# Fitting a nanobody to the helices of a FecR N-terminal domain

How does a binder grip a surface that is both oily and charged? The site on the FecR N-terminal domain-containing protein from Nitrosospira briensis poses this problem. Its helices present tryptophans and aliphatic side chains among acids and bases, and covering the first group risks taking water away from the second.

Target sequence: MAGVQREDIVWKTAVEWVIREHGSSNSADLKELIAWLNQDSSHRAAYEEASRIWLLAVFVPSSTPPSNE

Starting nanobody (VHH), 117 residues: QVQLQESGGGLVQPGGSLRLSCAASGFTSRIHLMRWYRQAPGEEREFVAFIIPVVDYTNYADSVKGRFTISRDNGKNTLYLQMNSLKPEDTAVYFCVADAFRSPPSWGQGTQVTVSS

Here is the predicted structure of the unmutated complex.
Amino acid sequence: MAGVQREDIVWKTAVEWVIREHGSSNSADLKELIAWLNQDSSHRAAYEEASRIWLLAVFVPSSTPPSNE
Amino acid sequence: QVQLQESGGGLVQPGGSLRLSCAASGFTSRIHLMRWYRQAPGEEREFVAFIIPVVDYTNYADSVKGRFTISRDNGKNTLYLQMNSLKPEDTAVYFCVADAFRSPPSWGQGTQVTVSS
């Protein structure tokens, strides 16, 4: 069982949280998300990246300004 | 070095089908998001569909739901758009876009789809 499989699971979980967030939202979901985010810093990092790609997915750029982050 | 190359466009009659492909190469990090946009002459670019590869989550613009299917080939970083029941209003240049970790979006050159009697 390689560490790569664990990182894939964390990434997948973070993406699932972001998708769920846009499907429904309530205080129980938020508390559960916060608990998961606090378990490990890698969870928070993955959630931030998943949130970023979600915003990119729905964004329709009219022209391509440089992306420097 | 990063390249996206679209193919599969062409002229088709209303009600017909086309399958667009987008071959991605030169990426050194995981591709997190793949998208299709389209642009008709004199119009702004319009979202068509996206896929999030890690879970194969797909989403579509309302105007194409039920007619278009986005998919990908796990082994080749190739994105597909199956377009069925095509209408004249689907006429546009179709672009693929890929977003990799820590990279700006990469765009293809576009492929023309024309739906005409």
């Amino acid at each position: 069982m390689a560490g790569v499989q664990r990182e894939d699971i964390v990434w997948k979980t973070a993406v699932e949280w972001v998708i769920r967030e846009h499907g429904s939202s309530n205080s129980a979901d938020l508390k559960e998300l916060i608990a998961w985010l606090n378990q490990d810093s890698s969870h928070r990092a993955a959630y931030e990246e998943a949130s970023r790609i979600w915003l990119l997915a729905v964004f329709v750029p009219s022209s391509t300004p440089p992306s420097n982050e | 070095q990063v390249q996206l190359q679209e193919s599969g466009g062409g002229l088709v009659q209303p009600g017909g089908s086309l399958r667009l492909s987008c071959a991605a190469s030169g990426f050194t990090s995981r591709i997190h998001l793949m998208r299709w946009y389209r642009q008709a002459p004199g119009e702004e670019r319009e979202f068509v569909a996206f896929i999030i590869p890690v879970v194969d989550y797909t989403n579509y613009a309302d105007s194409v739901k039920g007619r278009f299917t986005i998919s990908r080939d796990n082994g080749k970083n190739t994105l597909y758009l199956q377009m069925n029941s095509l209408k004249p209003e689907d006429t546009a240049v179709y672009f693929c876009v890929a977003d990799a970790f820590r990279s700006p979006p990469s765009w293809g050159q576009g492929t023309q789809v024309t739906v005409s009697s």

Numbering runs sequentially along each chain rather than following an antibody scheme. All structures and binding effects here are computed estimates that only experiments could confirm.

At the start, the binder's CDR1 loop lies against target Trp11, Ile53 and Ala57, and its Arg30 forms a salt bridge with target Asp8. CDR2 covers target Trp11, Lys12, Val15, Ile19 and Trp54, while the framework reaches the target loop around Val60. Each mutant is made from the best design so far, the incumbent, and compared with it.

## The binder loops and the target helices

Is R35S+P104I predicted to outperform the starting design at binding? No, it underperforms. The binder's Arg35, in CDR1, hydrogen-bonds to the backbone of target Leu56 and rests against target Ala57, whereas Pro104 in CDR3 has no lasting contact. The mutant cannot be placed reliably on the target. Serine is probably too short to reach that backbone, though replacing the proline could also unsettle CDR3.

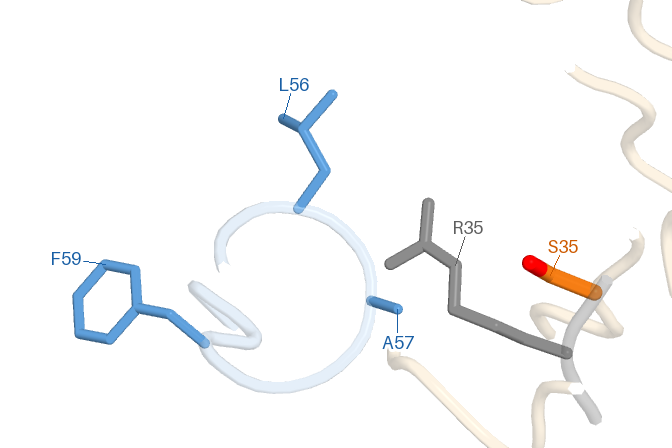
R35S is shown near target Leu56, Ala57 and Phe59, with the old side chain in gray, the new one in orange and target residues in blue. Dashes in these pictures mark polar contacts in a single prediction; a bond that most other predictions lack is treated as absent in the text.

Does H32W+V55A weaken the modelled interaction? Yes, it does. The binder's His32, in CDR1, sits against target Trp11, Glu49 and Ile53, and Val55 in CDR2 touches target Lys12. No dependable pose emerges for the mutant. Tryptophan may crowd the first spot, while alanine offers less surface at the second.

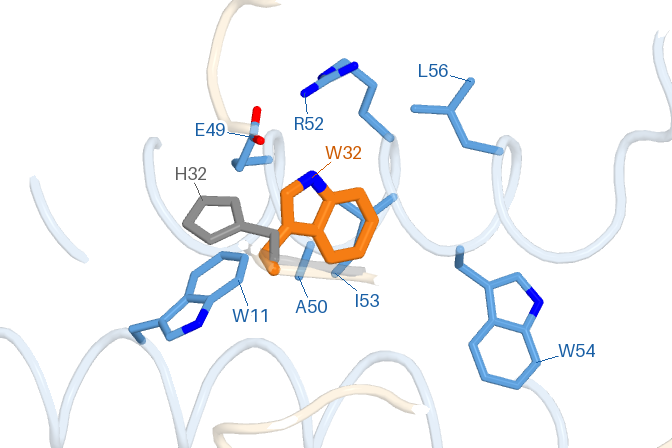
H32W is shown with the mutant laid onto the incumbent's pose, near target Trp11, Glu49 and Ile53.

Can you tell whether V54Y+F101H compromises binding? Yes, predicted binding is compromised. The binder's Val54, in CDR2, nestles among target Trp11, Lys12 and Val15, while Phe101 in CDR3 has no consistent partner. The mutant's placement is uncertain, but a long tyrosine ring plausibly overfills a niche that holds a compact valine.

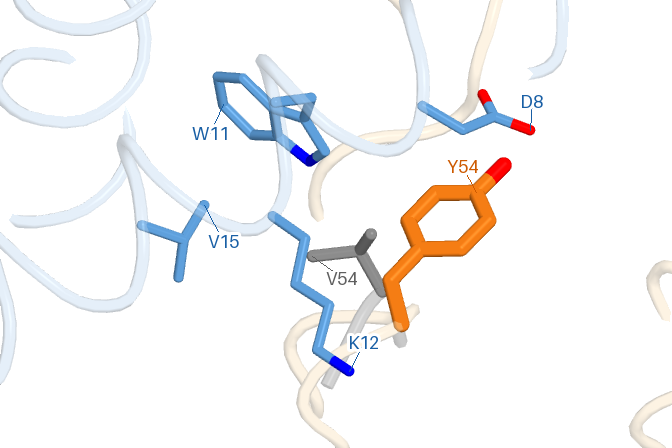
V54Y is shown beside target Asp8, Trp11, Lys12 and Val15.

Is predicted binding worse or better with H32G+P104V? Better, and this mutant becomes the incumbent. Where the binder's His32 leans on three target residues, Gly32 only grazes target Trp11 and Ile53. Val104, like the proline, makes no steady contact. The binder also gives up Arg35's packing on target Ala57 and Tyr37's hydrogen bond to the backbone of target Phe59, so the contacts do not explain the gain. Relief of crowding or a shift in loop shape might.

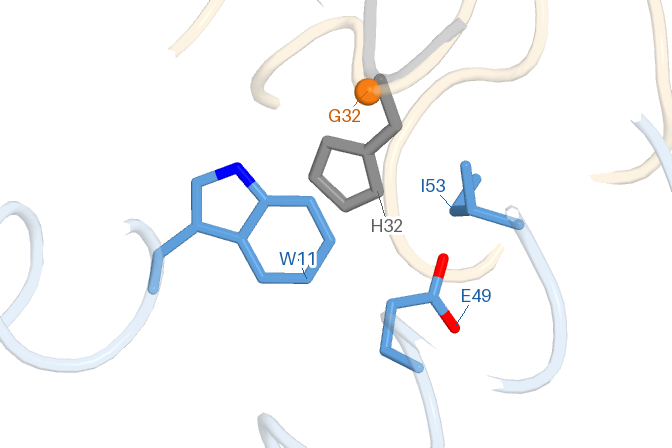
H32G is shown against target Trp11, Glu49 and Ile53.

Does R35G+V55F enhance binding in the model? No, it reduces it sharply. Glycine removes the side chain with which the binder's Arg35 reaches the backbone of target Leu56. Phenylalanine puts a large nonpolar ring where Val55 meets the charged target residues Lys12 and Glu16. Either could be costly, and no trustworthy pose is available to distinguish them.

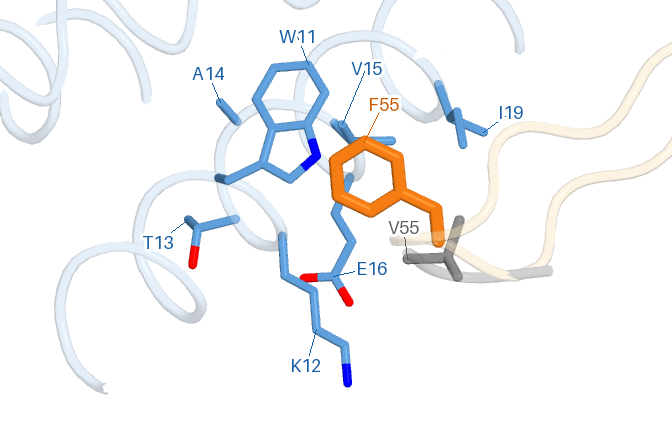
V55F is shown with the mutant laid onto the incumbent's pose, near target Lys12, Val15 and Glu16.

## CDR2 and the surface around target Trp54

Is predicted binding preserved, improved or reduced following F50Y+Y57G? It is greatly reduced. In the incumbent's CDR2, Phe50 rests on target Ala57, and Tyr57 covers target Ile19 and Trp54. The mutant finds no convincing pose. Stripping the ring from that hydrophobic patch seems a likelier cause than adding a hydroxyl at position 50, though neither change is tested alone.

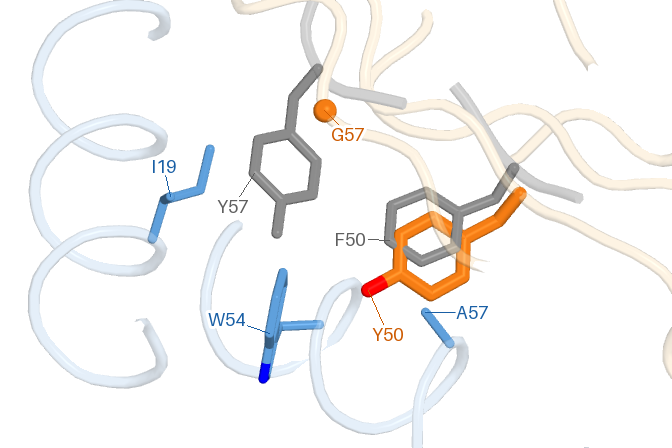
F50Y+Y57G is shown with target Ile19, Trp54 and Ala57.

Does V54I+Y57I outperform the incumbent in computed binding? No, it falls far short. Ile54 adds one carbon at the binder position facing target Trp11, Lys12 and Val15, while Ile57 replaces the ring over target Ile19 and Trp54. The pose is again unresolved. Isoleucine is hydrophobic, so if position 57 is responsible, it may need the flat breadth of an aromatic ring as well.

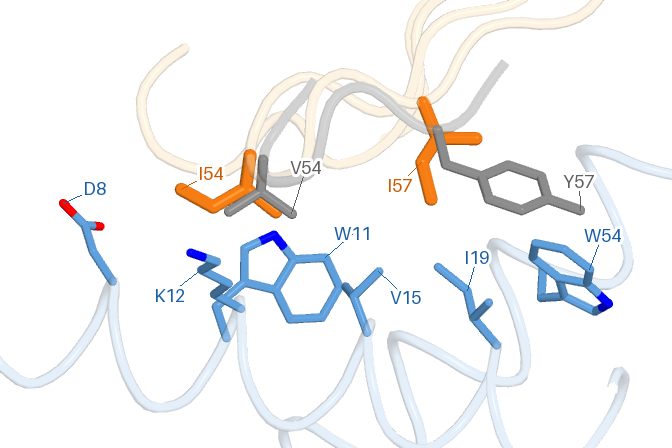
V54I+Y57I is shown with target Trp11, Lys12, Val15, Ile19 and Trp54.

Is L33Q+I52Q expected to weaken the interaction? Yes, it is. The binder's Leu33, in CDR1, lies on target Ile53, Leu56 and Ala57, and Ile52 in CDR2 meets target Val15 and Trp54. The mutant has no reliable placement. All these partners are nonpolar, so the two amides would probably shed water without finding hydrogen bonds in return.

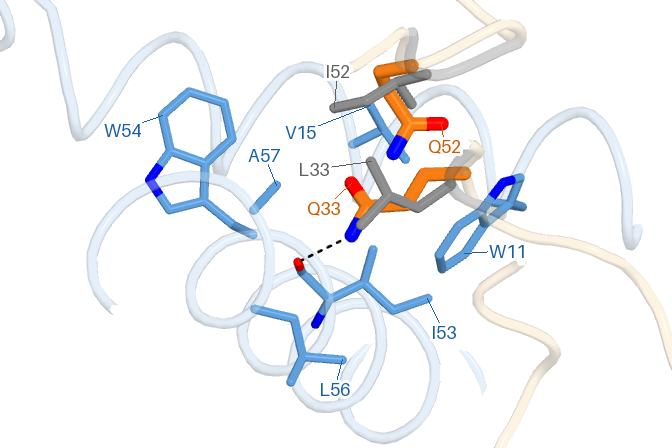
L33Q+I52Q is shown with target Val15, Ile53, Trp54, Leu56 and Ala57.

Would you say F50Q+Y57W compromises binding? It doesn't; it strengthens predicted binding and gives a new incumbent. The binder's Gln50 keeps the contact with target Ala57 and adds a hydrogen bond to its backbone, which phenylalanine's ring cannot make. Trp57 retains target Ile19 and Trp54 and extends to target Ala57. The binder's Arg35 and framework Phe47 both gain contact with target Val60, although Arg30 loses its salt bridge to target Asp8. A well-partnered amide and a broader ring may both contribute.

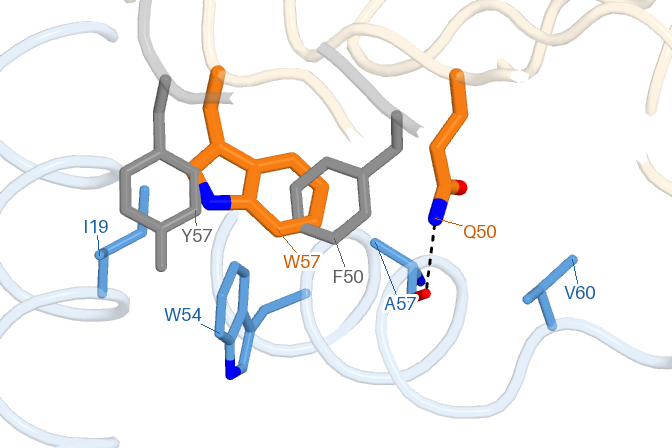
F50Q+Y57W is shown with target Ile19, Trp54, Ala57 and Val60.

Is modelled binding worse or better with L33W+R35M? Much worse. The incumbent's Leu33 fits against target Ile53 and Leu56, while Arg35 bonds to the backbone of target Leu56 and touches target Val60. No credible pose remains. Tryptophan may be too bulky, and methionine, although long, cannot donate arginine's hydrogen bond. Losing that donor is a feature shared with the Ser35 and Gly35 mutants.

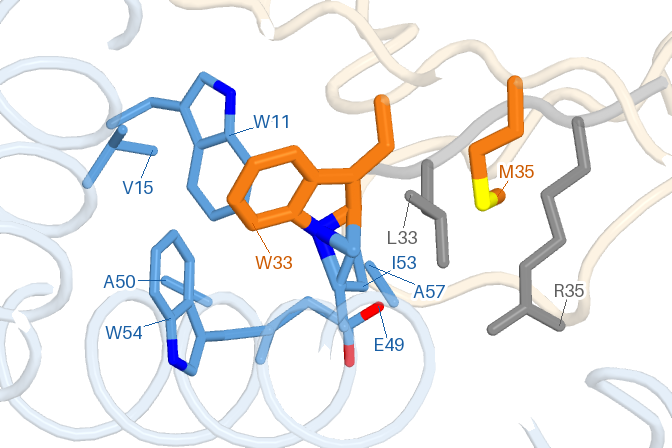
L33W+R35M is shown near target Trp11, Ile53, Trp54 and Ala57.

## CDR3, CDR2 and the charged rim of the site

Is V54I+D99F predicted to enhance binding? Yes, it enhances binding and takes over as the incumbent. The binder's Asp99, in CDR3, forms a salt bridge with target Arg52 and touches target Ile53, but also lies near the like charge of target Glu49. Phe99 instead packs against target Leu56, and the binder's Arg102 gains a backbone hydrogen bond to target Glu49. Removing the repulsion and adding nonpolar contact may outweigh the lost salt bridge.

Meanwhile, Ile54 keeps valine's partners, target Trp11, Lys12 and Val15. Its acceptance here suggests that Y57I is the more damaging change in V54I+Y57I, although the backgrounds differ.

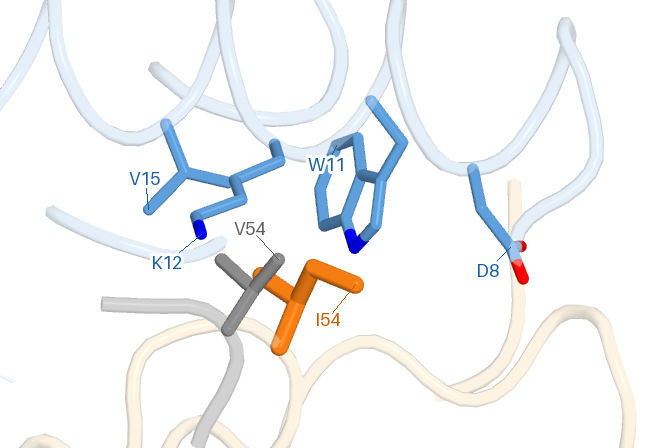
V54I is shown beside target Asp8, Trp11, Lys12 and Val15.

Does I52M+A100D leave computed binding preserved, improved or reduced? Reduced, by a wide margin. The binder's Met52 touches target Ile53 and Trp54, just as Ile52 does. In CDR3, however, Ala100's backbone hydrogen bond to target Arg52 is gone with Asp100, as is Arg102's to target Glu49. This points toward the aspartate, which may be repelled by the target's nearby glutamates or may distort the loop.

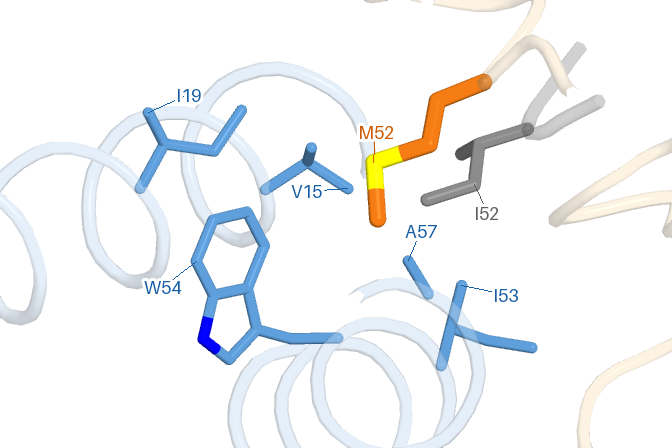
I52M is shown among target Val15, Ile19, Ile53, Trp54 and Ala57.

Is I54L+R102Y expected to outperform the incumbent? No, it underperforms badly. The binder's Leu54 keeps target Trp11 and Lys12 but loses target Val15. Tyr102 forfeits arginine's salt bridge to target Glu48, keeps the backbone hydrogen bond to target Glu49, packs on target Trp11 and Glu49, and bonds to the backbone of target Ala45.

Elsewhere, the binder's Arg30 pairs with target Glu7, and Phe101 gains target Ile53 while Leu33 and Ile52 lose it. The new contacts apparently cannot repay the lost charge pair and central packing.

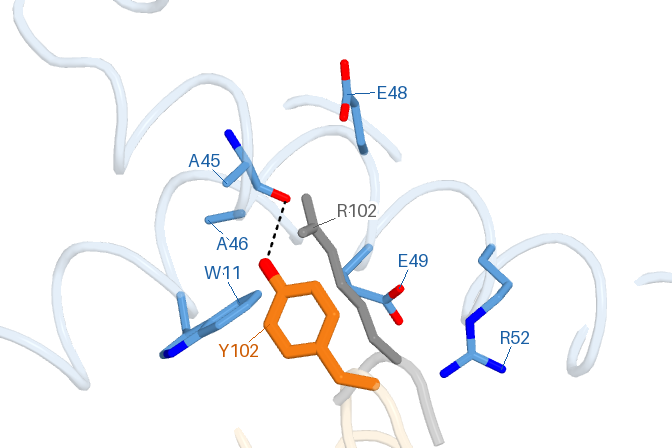
R102Y is shown with target Trp11, Ala45, Glu48, Glu49 and Arg52.

Does F99L+F101L weaken the predicted interaction? No, it is essentially unaffected, and the incumbent stays. The binder's Leu99 keeps target Leu56 and adds target Ile53, while Leu101 keeps target Glu49 and adds target Trp11 and Ile53. In exchange, Leu33 and Ile52 let go of target Ile53, and Ala100 loses its bond to target Arg52. Gains and losses seem to cancel, suggesting that these two CDR3 positions need not be aromatic.

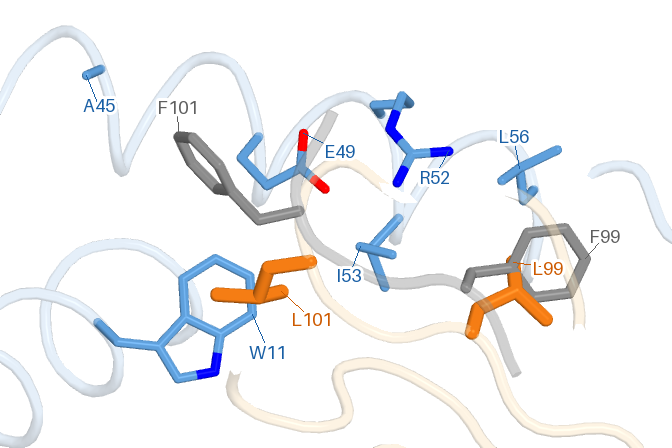
F99L+F101L is shown with target Trp11, Glu49, Arg52, Ile53 and Leu56.

Can you tell whether I54T+W57E compromises modelled binding? Yes, severely. The binder's Ile54 sits against target Trp11, Lys12 and Val15, and Trp57 against target Trp54 and Ala57. The mutant cannot be positioned with confidence. Threonine keeps the branching but adds a hydroxyl, and glutamate brings a charge to a nonpolar patch, so both probably sacrifice hydrophobic packing.

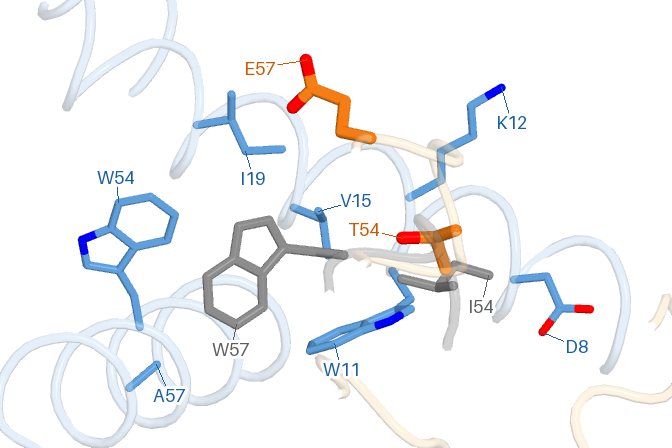
I54T+W57E is shown with target Trp11, Lys12, Val15, Trp54 and Ala57.

Is binding expected to be worse or better with Q50M+S103Q? Far worse. The binder's Met50 loses glutamine's packing and hydrogen bond at target Ala57. In CDR3, Ser103 only brushes target Arg52, and Gln103 holds no stable contact.

The pose shifts: the binder's Arg35 trades the backbone of target Leu56 for that of target Ala57, where Tyr37 also bonds. Phe47 leaves target Val60, and Ile52 leaves target Ile53. The Gln50 amide may help hold this pose, although designs with Phe50 manage without it.

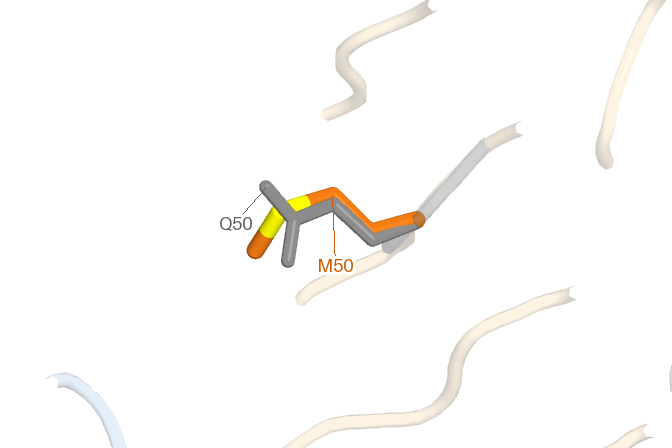
Q50M is shown with the incumbent laid onto the mutant's pose, with no target residue close enough to draw.

Does G32F+A100S enhance predicted binding? No, it reduces it greatly. Unlike Gly32, the binder's Phe32 presses on target Trp11, Val15 and Ile53. Yet Leu33 and Ile52 lose target Ile53, and Phe99 loses target Leu56. Ser100 just skims target Ile53 and lacks alanine's backbone bond to target Arg52. The ring may wedge its neighbors away, which would fit the results with histidine, tryptophan and glycine, but the serine could share the blame.

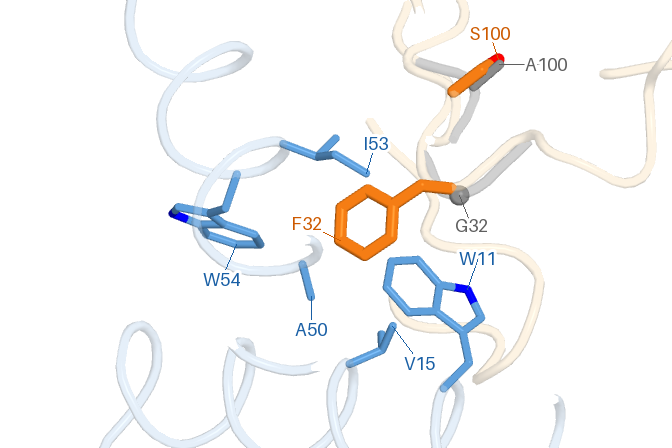
G32F+A100S is shown with the incumbent laid onto the mutant's pose, near target Trp11, Val15, Ile53 and Trp54.

## The whole interface

The best design carries H32G+F50Q+V54I+Y57W+D99F+P104V. It is predicted to bind far better than the start, with moderate confidence in the modelled interface.

Final sequence: QVQLQESGGGLVQPGGSLRLSCAASGFTSRIGLMRWYRQAPGEEREFVAQIIPIVDWTNYADSVKGRFTISRDNGKNTLYLQMNSLKPEDTAVYFCVAFAFRSVPSWGQGTQVTVSS

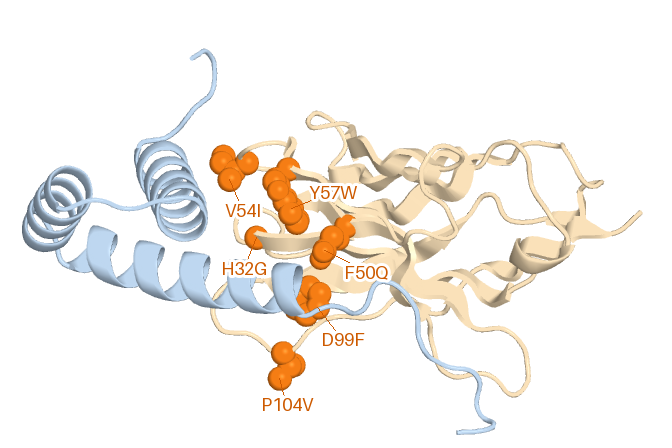
The final complex is shown with the target in pale blue, the binder in pale orange and side chains that differ from the start as orange spheres.

Because every mutant pairs two changes, the preferences at single positions are inferences. The predictions favor a nonpolar center, with the binder's Leu33 and Ile52 on target Ile53, valine or isoleucine at position 54 against target Trp11 and Val15, and a broad aromatic at 57 on target Trp54. Glycine at 32 appears to leave room for this packing.

Around that center, they favor polar groups with definite partners: the binder's Arg35 and Gln50 on the backbone of target Leu56 and Ala57, and Arg102 beside target Glu48. CDR3 does best with phenylalanine or leucine at 99 and 101, and with alanine at 100, whose backbone can bond to target Arg52.

They disfavor bulky rings at binder positions 32, 33 and 54, polar replacements in the nonpolar center, acids at 57, 99 and 100, and loss of either Arg35 or the ring at 57.